The surface this binder covers on nitrogen regulatory protein P-II is mostly helical, with a few loop residues alongside. It offers hydrophobic side chains and a tyrosine ring, mixed with amides and charged groups. The binder is an antibody Fv. Every structure and outcome described here comes from computation, and none from measurement.

Target: MKKVEAIIHSYKIEEVKLALVNVGIIGMTISELKGFGSQKGVTTRYRGSEYKVEFLPKIKVEIVVDDEQADYIVQQISLAARTGEIGDGKIFVRPINNVIRIRTNEQGIAAM

Starting design: VH: QITLKESGPTLVKPTQTLTLTCTFSGFSSSKSVVVISWIRQPPGKALEWLASIFSKKIKSYNPSLKSRLTVTKDTSKNQVVLTMTNMDPVDTATYYCARKDETSFHYWGQGTLVTVSS VL: DIQMTQSPSSLSTSVGDRVTITCRASQDISFRLAWYQQKPGKAPKLLIYDAKKLQSGVASRFSGSGSGTDFTFTISSLQPEDVATYFCQQNYAGIITFGQGTKLEIK

Co-folded model of the target and the binder:
């Protein structure tokens, strides 16, 4: 089992969601974040000088999938979120030791 | 090296169910996700995507035709099967099996013409 | 569904001429567009993907441009072997639609 975590532009969430839903992924969670990287953040002017202001809004999307599906899901998120510019974000893929359904105590693949 | 071939009936009567098989070989791993798709083309008309399959659990369908389509994959036979119900003369088309690499169809079968008539 | 409208539907021009074909999407599809060549009785051949990227093994006289809703396919100098029908294809959010095609002939 793999956990796929994608940090993307906030305005790409609908395209990413639709891409995942269109291939049958219905269980996902999102978090609103602020992020900073090579994009230099939002630029503002003060007394004729340019200042880097603050973290930019981002969305984190989290999905747990079978090992054999992980590369496909990563591709779908990447294609949907890509603009080609700096700041498109990153996708992290981690193995997950176990999944437990709280209601039933089902474990592993059965809990997904 | 990579080949895809469509097989199945070439003549189907209205209301019958069409079943087509795509047999593929030369499948290389690993640097990109590989998706097998069905695409049809009525004579002299535009291509129409029908369905795509990555795995038993991961499939997608043309929304306008979804109620009529089923796609399945048999990994042991290197086969993908399309089933289309309630065939009508307007479904007369060449049916292609194709491999989608990321966003685009890099490898196509030769196609099979399916005629729907009485 | 995202509709793709190609223009023109047919085109007749001379060897050596510059050919331009356009596709318009019914909504913003970013750069999610490919171009195919199809000769009679044959399956389509991919020429351009991601709006402007040339597929490996495709002649450099073929090119693509555009983003959003308006896309252009160009043959810089038409060759006799380029007689075919050309299609655009979008892949926004994993749903695929094709343009109706442009039939290209030589005068």
């Amino acid at each position: 089992m793999k956990k796929v975590e994608a940090i993307i532009h906030s305005y790409k969430i609908e395209e990413v969601k639709l891409a995942l839903v269109n291939v049958g992924i219905i269980g996902m969670t999102i978090s609103e974040l602020k992020g900073f990287g090579s994009q230099k953040g939002v630029t503002t002017r003060y007394r004729g000088s340019e200042y880097k202001v603050e973290f930019l809004p981002k969305i984190k999307v989290e999905i747990v999938v079978d090992d054999e599906q992980a590369d496909y899901i990563v591709q779908q998120i990447s294609l949907a979120a890509r603009t080609g510019e700096i700041g498109d974000g990153k996708i992290f893929v981690r193995p997950i030791n176990n999944v437990i359904r709280i209601r039933t105590n089902e474990q592993g693949i059965a809990a997904m | 090296q990579i080949t895809l071939k469509e097989s199945g009936p070439t003549l189907v009567k209205p209301t019958q169910t069409l079943t087509l098989t795509c047999t593929f070989s030369g499948f290389s791993s690993s640097k990109s996700v590989v998706v097998i798709s069905w695409i049809r083309q009525p004579p002299g008309k535009a291509l129409e995507w029908l369905a795509s399959i990555f795995s038993k659990k991961i499939k997608s369908y043309n929304p306008s035709l979804k109620s009529r389509l089923t796609v399945t994959k048999d990994t042991s036979k290197n086969q993908v099967v399309l089933t289309m119900t309630n065939m009508d003369p307007v479904d007369t088309a060449t049916y292609y099996c194709a491999r989608k690499d990321e966003t685009s169809f890099h490898y196509w079968g030769q196609g099979t013409l399916v005629t729907v008539s009485s | 569904d995202i509709q793709m409208t190609q223009s023109p539907s047919s085109l007749s021009t001379s060897v050596g001429d510059r050919v331009t074909i356009t596709c318009r999407a019914s909504q913003d599809i970013s750069f999610r567009l490919a171009w195919y060549q199809q000769k009679p009785g044959k399956a389509p051949k991919l020429l351009i993907y991601d709006a402007k990227k040339l597929q490996s093994g495709v002649a450099s006289r073929f090119s693509g441009s555009g983003s959003g809703t308006d896309f252009t396919f160009t043959i810089s100098s038409l060759q006799p072997e380029d007689v075919a029908t050309y299609f655009c294809q979008q892949n926004y959010a994993g749903i695929i639609t094709f343009g109706q095609g442009t039939k290209l002939e030589i005068k």

Binder residues carry H: for the heavy chain or L: for the light chain, and target residues have no prefix. Numbering runs sequentially along each chain and follows no antibody scheme. Each step is made on, and compared with, the best design so far, called the reference.

Is L:Gly94 to Asn expected to increase affinity for the target? Yes, an increase is expected, and this design becomes the reference. The glycine, in CDR-L3, has no lasting contact with the target. Asparagine hydrogen bonds to Gln76 and the Ala19 backbone and rests against Val23, while H:Lys59 gains a backbone-to-backbone hydrogen bond with Val23. A short amide can both donate and accept hydrogen bonds, which probably suits the polar groups here.

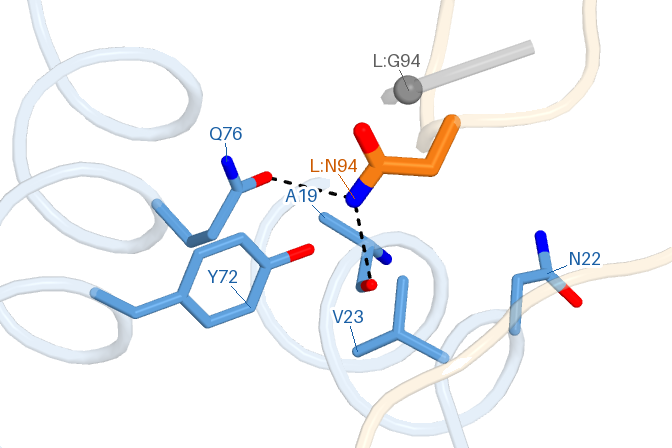
L:Gly94 to Asn, with the old residue in gray, the new one in orange, and target residues including Ala19, Val23 and Gln76 in blue. Here and below, any dashes link polar atoms that lie close in one sampled model; a bond that most other predictions lack is treated as absent in the text.

Does H:Phe54 to Tyr tend to improve or spoil predicted binding? It seems to do neither, so the reference stays. Either ring at this CDR-H2 position lies against Tyr72. The added hydroxyl hydrogen bonds to the Glu68 backbone, but that may only repay the cost of taking it out of water.

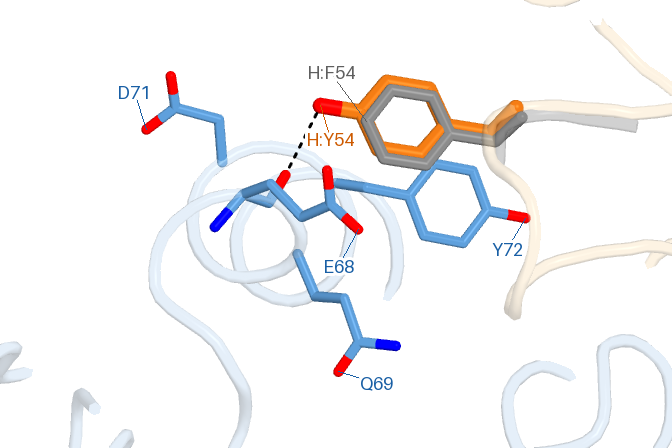
H:Phe54 to Tyr, shown with target residues Glu68, Gln69, Asp71 and Tyr72.

True or false: L:Tyr92 to Asn together with L:Asn94 to Tyr strengthens predicted binding? False; binding is predicted to be far weaker, and both mutations are dropped. In CDR-L3, L:Asn92 only grazes Glu15, against which the tyrosine was packed. L:Tyr94 meets Asn22 but gives up the hydrogen bonds to Ala19 and Gln76 and the contact with Val23.

The heavy chain is affected too. H:Ile58 leaves Val23 and Ile25, and H:Lys59 loses its backbone bond, although H:Glu102 gains a salt bridge to Arg82. A bulky ring at L:94 may shift the binder, but the blame cannot be assigned to either mutation alone.

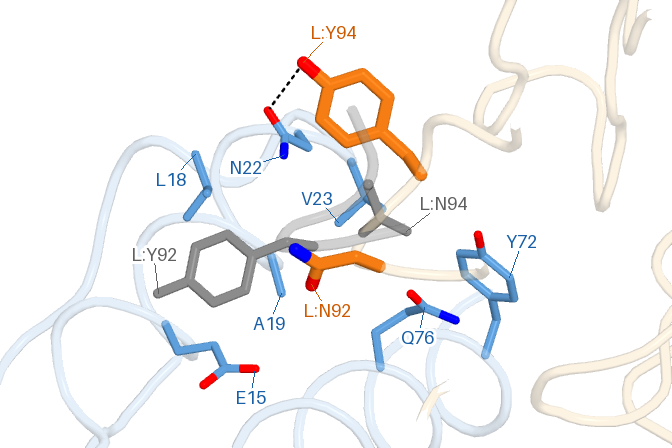
L:Tyr92 to Asn and L:Asn94 to Tyr, with target residues including Glu15, Ala19, Asn22 and Gln76.

Is the L:Ala93 to Asn version predicted to be a better binder than the reference? No, they are on par, and alanine stays. Both residues touch Leu18 from CDR-L3 and hydrogen bond to Asn22 through their backbone. L:Tyr92 picks up a hydrogen bond to Glu15, but the larger side chain itself finds no new partner.

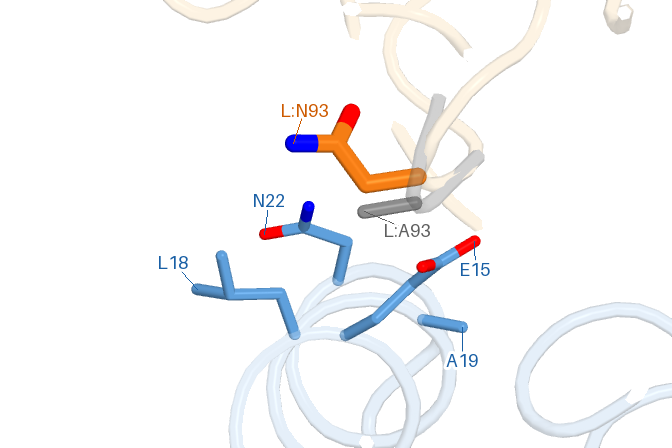
L:Ala93 to Asn beside target residues Glu15, Leu18, Ala19 and Asn22.

Good or bad for predicted binding: L:Ala93 to Ser? Bad in the model, so it is set aside. Serine keeps neither the Leu18 contact nor the backbone bond to Asn22. H:Ile58 comes away from Val23 and Ile25, and H:Lys59 loses its bond to Val23. A new H:Glu102 salt bridge to Arg82 and a contact between L:Asn94 and Asn22 do not compensate. Since asparagine is tolerated here, polarity alone is an unlikely cause. The binder seems to settle differently, for reasons the contacts do not reveal.

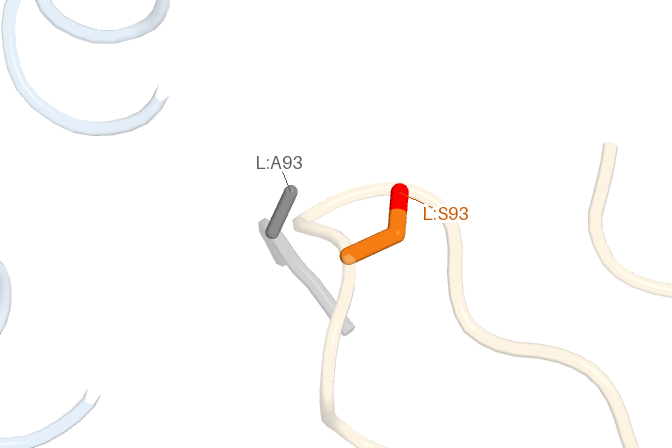
L:Ala93 to Ser, with the old binder laid onto the new pose and no target residue near enough to draw.

How does the L:Arg32 to His variant compare with the reference in predicted affinity? It outperforms the reference in the model and takes its place. In CDR-L1, arginine forms a salt bridge with Glu15 and a hydrogen bond to the Leu79 backbone, but it also sits near the positive Lys12. Histidine, shorter and mostly uncharged, only brushes Glu15 and Leu79. Relief of the repulsion from Lys12 plausibly outweighs the lost salt bridge.

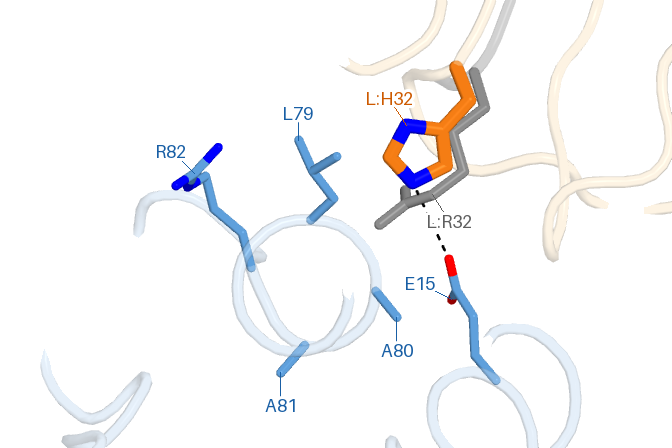
L:Arg32 to His, with target residues including Glu15, Leu79 and Arg82.

Is L:Ile95 to Arg expected to increase affinity? No; no change is expected, and isoleucine remains. Both side chains lean on Asn22 from CDR-L3, and arginine adds a hydrogen bond to it. The cost of holding a long, flexible side chain still may cancel that gain.

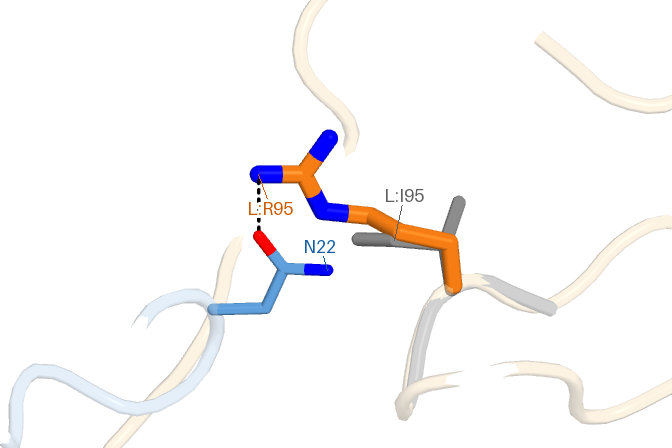
L:Ile95 to Arg next to the target's Asn22.

Does H:Ser60 to Thr tend to help or harm modelled binding? It appears to do neither, and it is not kept. Serine in CDR-H2 touches Val23, and threonine, with its extra methyl group, reaches Asn22 as well. L:Phe31 also gains contact with Thr83. These additions are apparently too modest to matter.

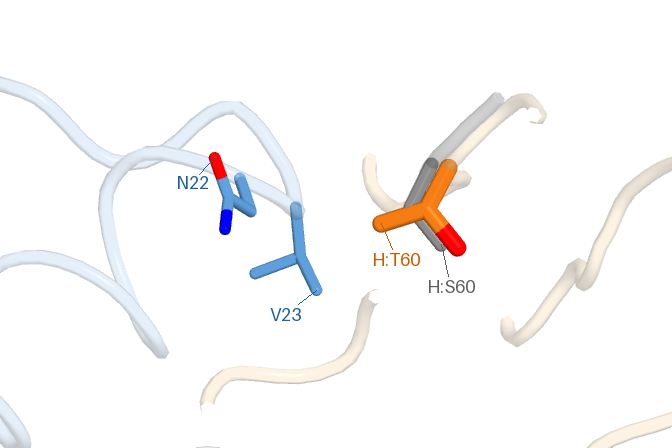
H:Ser60 to Thr beside target residues Asn22 and Val23.

True or false: H:Glu102 to Gly strengthens computed binding? False; predicted binding is essentially unchanged, and the reference stands. The CDR-H3 glutamate lies against Leu79, whereas glycine scarcely reaches Leu79 or Gln75. That the whole side chain can go suggests that it contributes little overall.

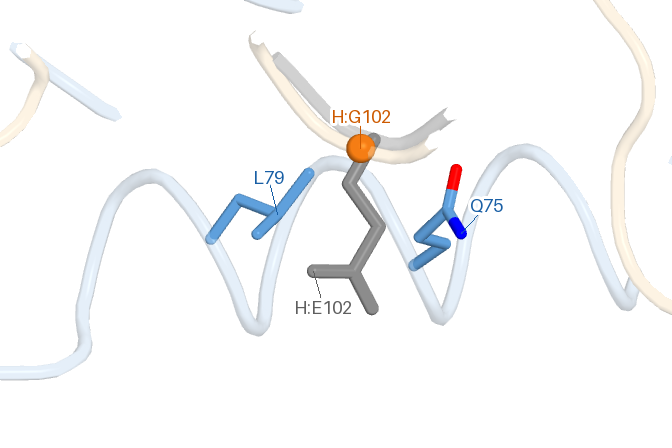
H:Glu102 to Gly, shown with target residues Gln75 and Leu79.

Is a version with both H:Phe54 to Tyr and H:Glu102 to Gly predicted to bind better than the reference? No, the two are level, so neither mutation is carried forward. The tyrosine again keeps Tyr72 and bonds to the Glu68 backbone, while the glycine loosens the contact with Leu79. Each was neutral separately, and pairing them uncovers no benefit.

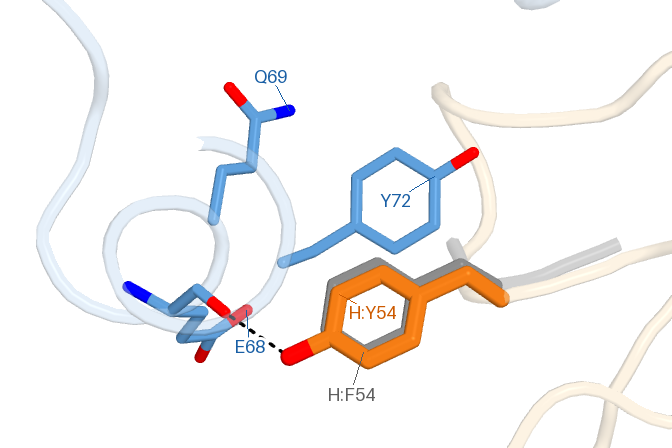
H:Phe54 to Tyr in the double mutant, with target residues Glu68, Gln69 and Tyr72.

Good or bad for predicted binding: H:Lys31 to Asn together with H:Ile58 to Leu? Good in the model, and both enter the reference. Position H:31, in CDR-H1, makes no persistent target contact before or after. In CDR-H2, leucine keeps the isoleucine's contacts with Ile25, Gln69 and Tyr72, and trades Val23 for Ile73. Leucine branches farther from the backbone and may fit this largely hydrophobic patch better, though this step cannot separate the two mutations.

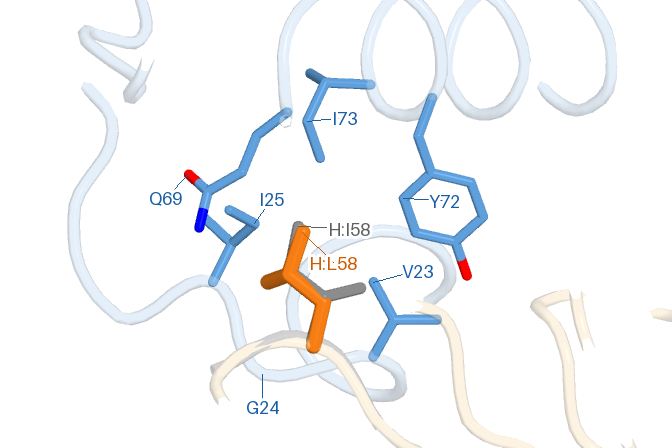
H:Ile58 to Leu among target residues including Val23, Ile25, Tyr72 and Ile73.

How does H:Leu58 to Val compare with the reference in computed affinity? It falls short, and leucine stays. Valine touches Val23, Gln69 and Tyr72 but loses Ile25 and Ile73, and a new contact between H:Val33 and Gln75 does not make up the difference. The shorter side chain probably leaves the hydrophobic patch underfilled.

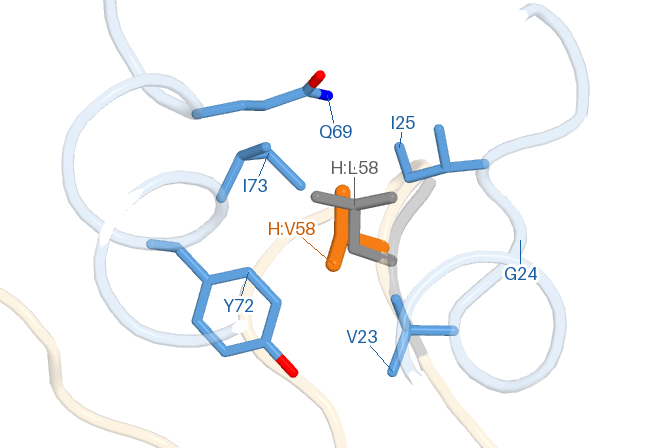
H:Leu58 to Val, with target residues including Val23, Ile25, Gln69 and Ile73.

Is H:Phe54 to Tyr combined with H:Leu58 to Ile expected to increase affinity? No; a decrease is expected, and the reference holds. The tyrosine adds its usual bond to the Glu68 backbone, isoleucine exchanges Ile73 for Val23, and H:Val33 gains Gln75. Because the tyrosine was neutral in earlier steps, isoleucine is the likelier cause. It is the same size as leucine, which suggests that shape matters here as well as bulk.

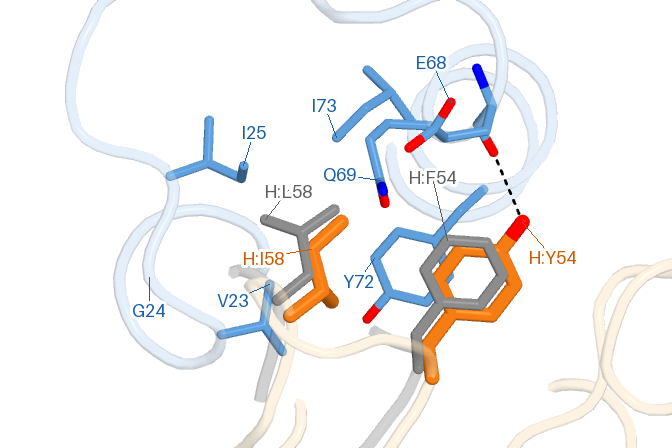
H:Phe54 to Tyr and H:Leu58 to Ile, with target residues including Val23, Glu68, Tyr72 and Ile73.

Does L:Tyr92 to Trp tend to improve or spoil binding in the model? Seemingly neither, so tyrosine is retained. The larger ring keeps the contact with Glu15 and extends to Leu18. There appears to be room for it in CDR-L3, but little reward for covering the extra surface.

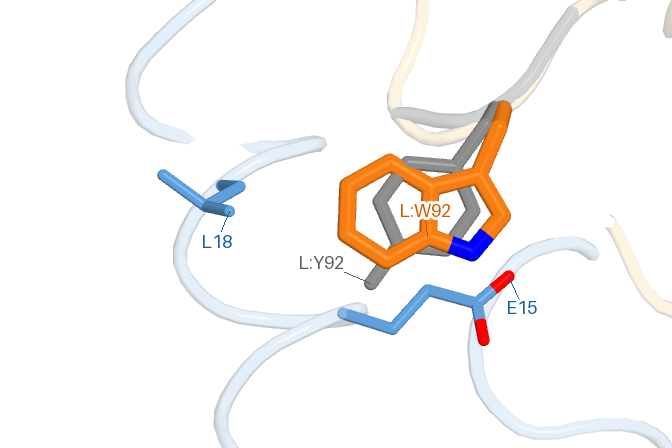
L:Tyr92 to Trp beside target residues Glu15 and Leu18.

True or false: H:Phe54 to Tyr with H:Phe105 to Leu strengthens predicted binding? False; the prediction is much the same, and neither is adopted. H:Tyr54 once more rests on Tyr72 and bonds to the Glu68 backbone. Position H:105, in CDR-H3, has no stable contact with the target as either residue, which fits the lack of effect.

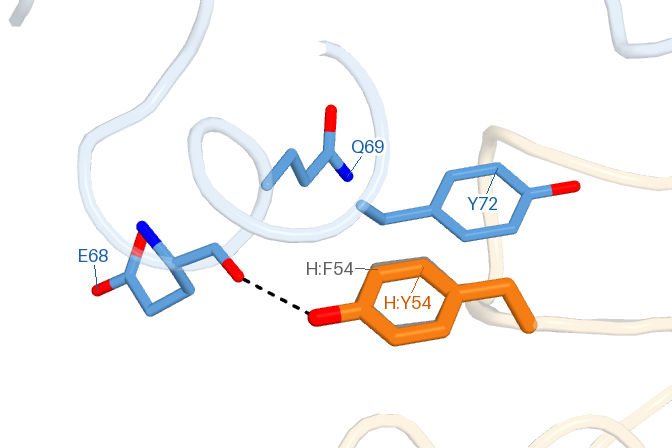
H:Phe54 to Tyr, drawn with target residues Glu68, Gln69 and Tyr72.

Is the H:Val33 to Thr version modelled as a better binder than the reference? No, they are comparable, and valine stays. Threonine has nearly the same shape and preserves this CDR-H1 residue's contacts with Asp71 and Tyr72. It also touches and hydrogen bonds to Gln75, while H:Phe54 gains contact with Gln69. The new hydrogen bond may simply replace one made with water.

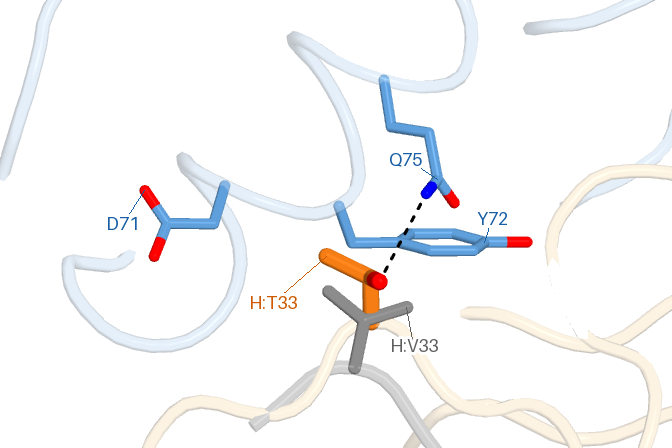
H:Val33 to Thr beside target residues Asp71, Tyr72 and Gln75.

Good or bad for predicted binding: H:Thr103 to Met together with L:Phe31 to Tyr? Neither good nor bad, and the reference is unchanged. Methionine in CDR-H3 lies on Leu79 as threonine does. In CDR-L1, phenylalanine presses against Arg82, whereas tyrosine only skims Arg82 and Leu79. L:His32 gains a hydrogen bond to Glu15 and loses one that it makes to the Leu79 backbone in the current reference. H:Phe54 gains Glu68 and Gln69, and L:Ala93 loses Ala19. These changes may roughly cancel.

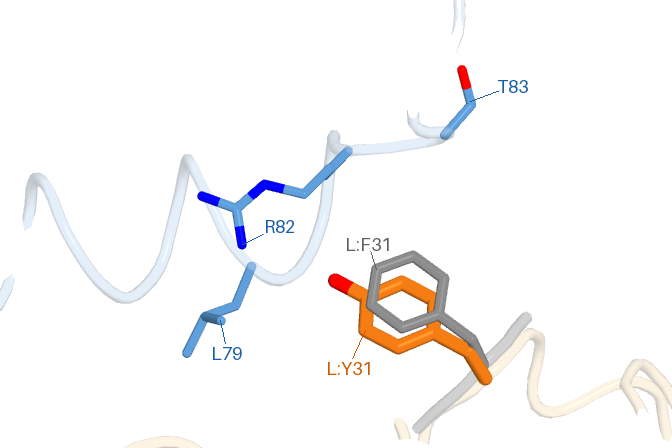
L:Phe31 to Tyr, shown with target residues Leu79, Arg82 and Thr83.

The best design overall carries L:Gly94 to Asn, L:Arg32 to His, H:Lys31 to Asn and H:Ile58 to Leu. It is predicted to bind far better than the starting design, and its interface is modelled with confidence.

Final design: VH: QITLKESGPTLVKPTQTLTLTCTFSGFSSSNSVVVISWIRQPPGKALEWLASIFSKKLKSYNPSLKSRLTVTKDTSKNQVVLTMTNMDPVDTATYYCARKDETSFHYWGQGTLVTVSS VL: DIQMTQSPSSLSTSVGDRVTITCRASQDISFHLAWYQQKPGKAPKLLIYDAKKLQSGVASRFSGSGSGTDFTFTISSLQPEDVATYFCQQNYANIITFGQGTKLEIK

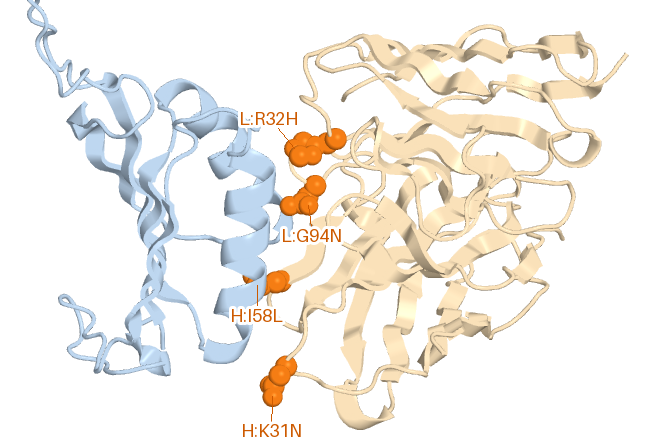
The whole final complex, with the target in pale blue, the binder in pale orange, and the side chains that differ from the start as orange spheres.

Against this target, the predictions favor an interface carried by CDR-L3 and CDR-H2, which meet around Val23. They favor asparagine at L:94, where its amide bonds to Gln76 and the Ala19 backbone. At L:93, alanine or asparagine preserves the contact with Leu18 and the backbone bond to Asn22. At H:58 they prefer leucine, a hydrophobic side chain that reaches both Ile25 and Ile73. At L:32 they prefer histidine to arginine, and in the final model it rests on Leu79 and bonds to its backbone.

Around these positions, the favored design keeps H:Val33, H:Val35 and H:Phe54 against Tyr72, a salt bridge from H:Lys57 to Asp66, and the backbone bond from H:Lys59 to Val23. Extra hydrogen bonds from H:33, H:54 or L:95 bring no predicted gain, nor does extra bulk at H:60 or L:92.

The predictions argue against a long, positive side chain near Lys12, valine and probably isoleucine at H:58, serine at L:93, and the pairing of L:Asn92 with L:Tyr94. They favor side chains that fit the patch around Val23 and Ile73 while leaving both binder loops seated on it.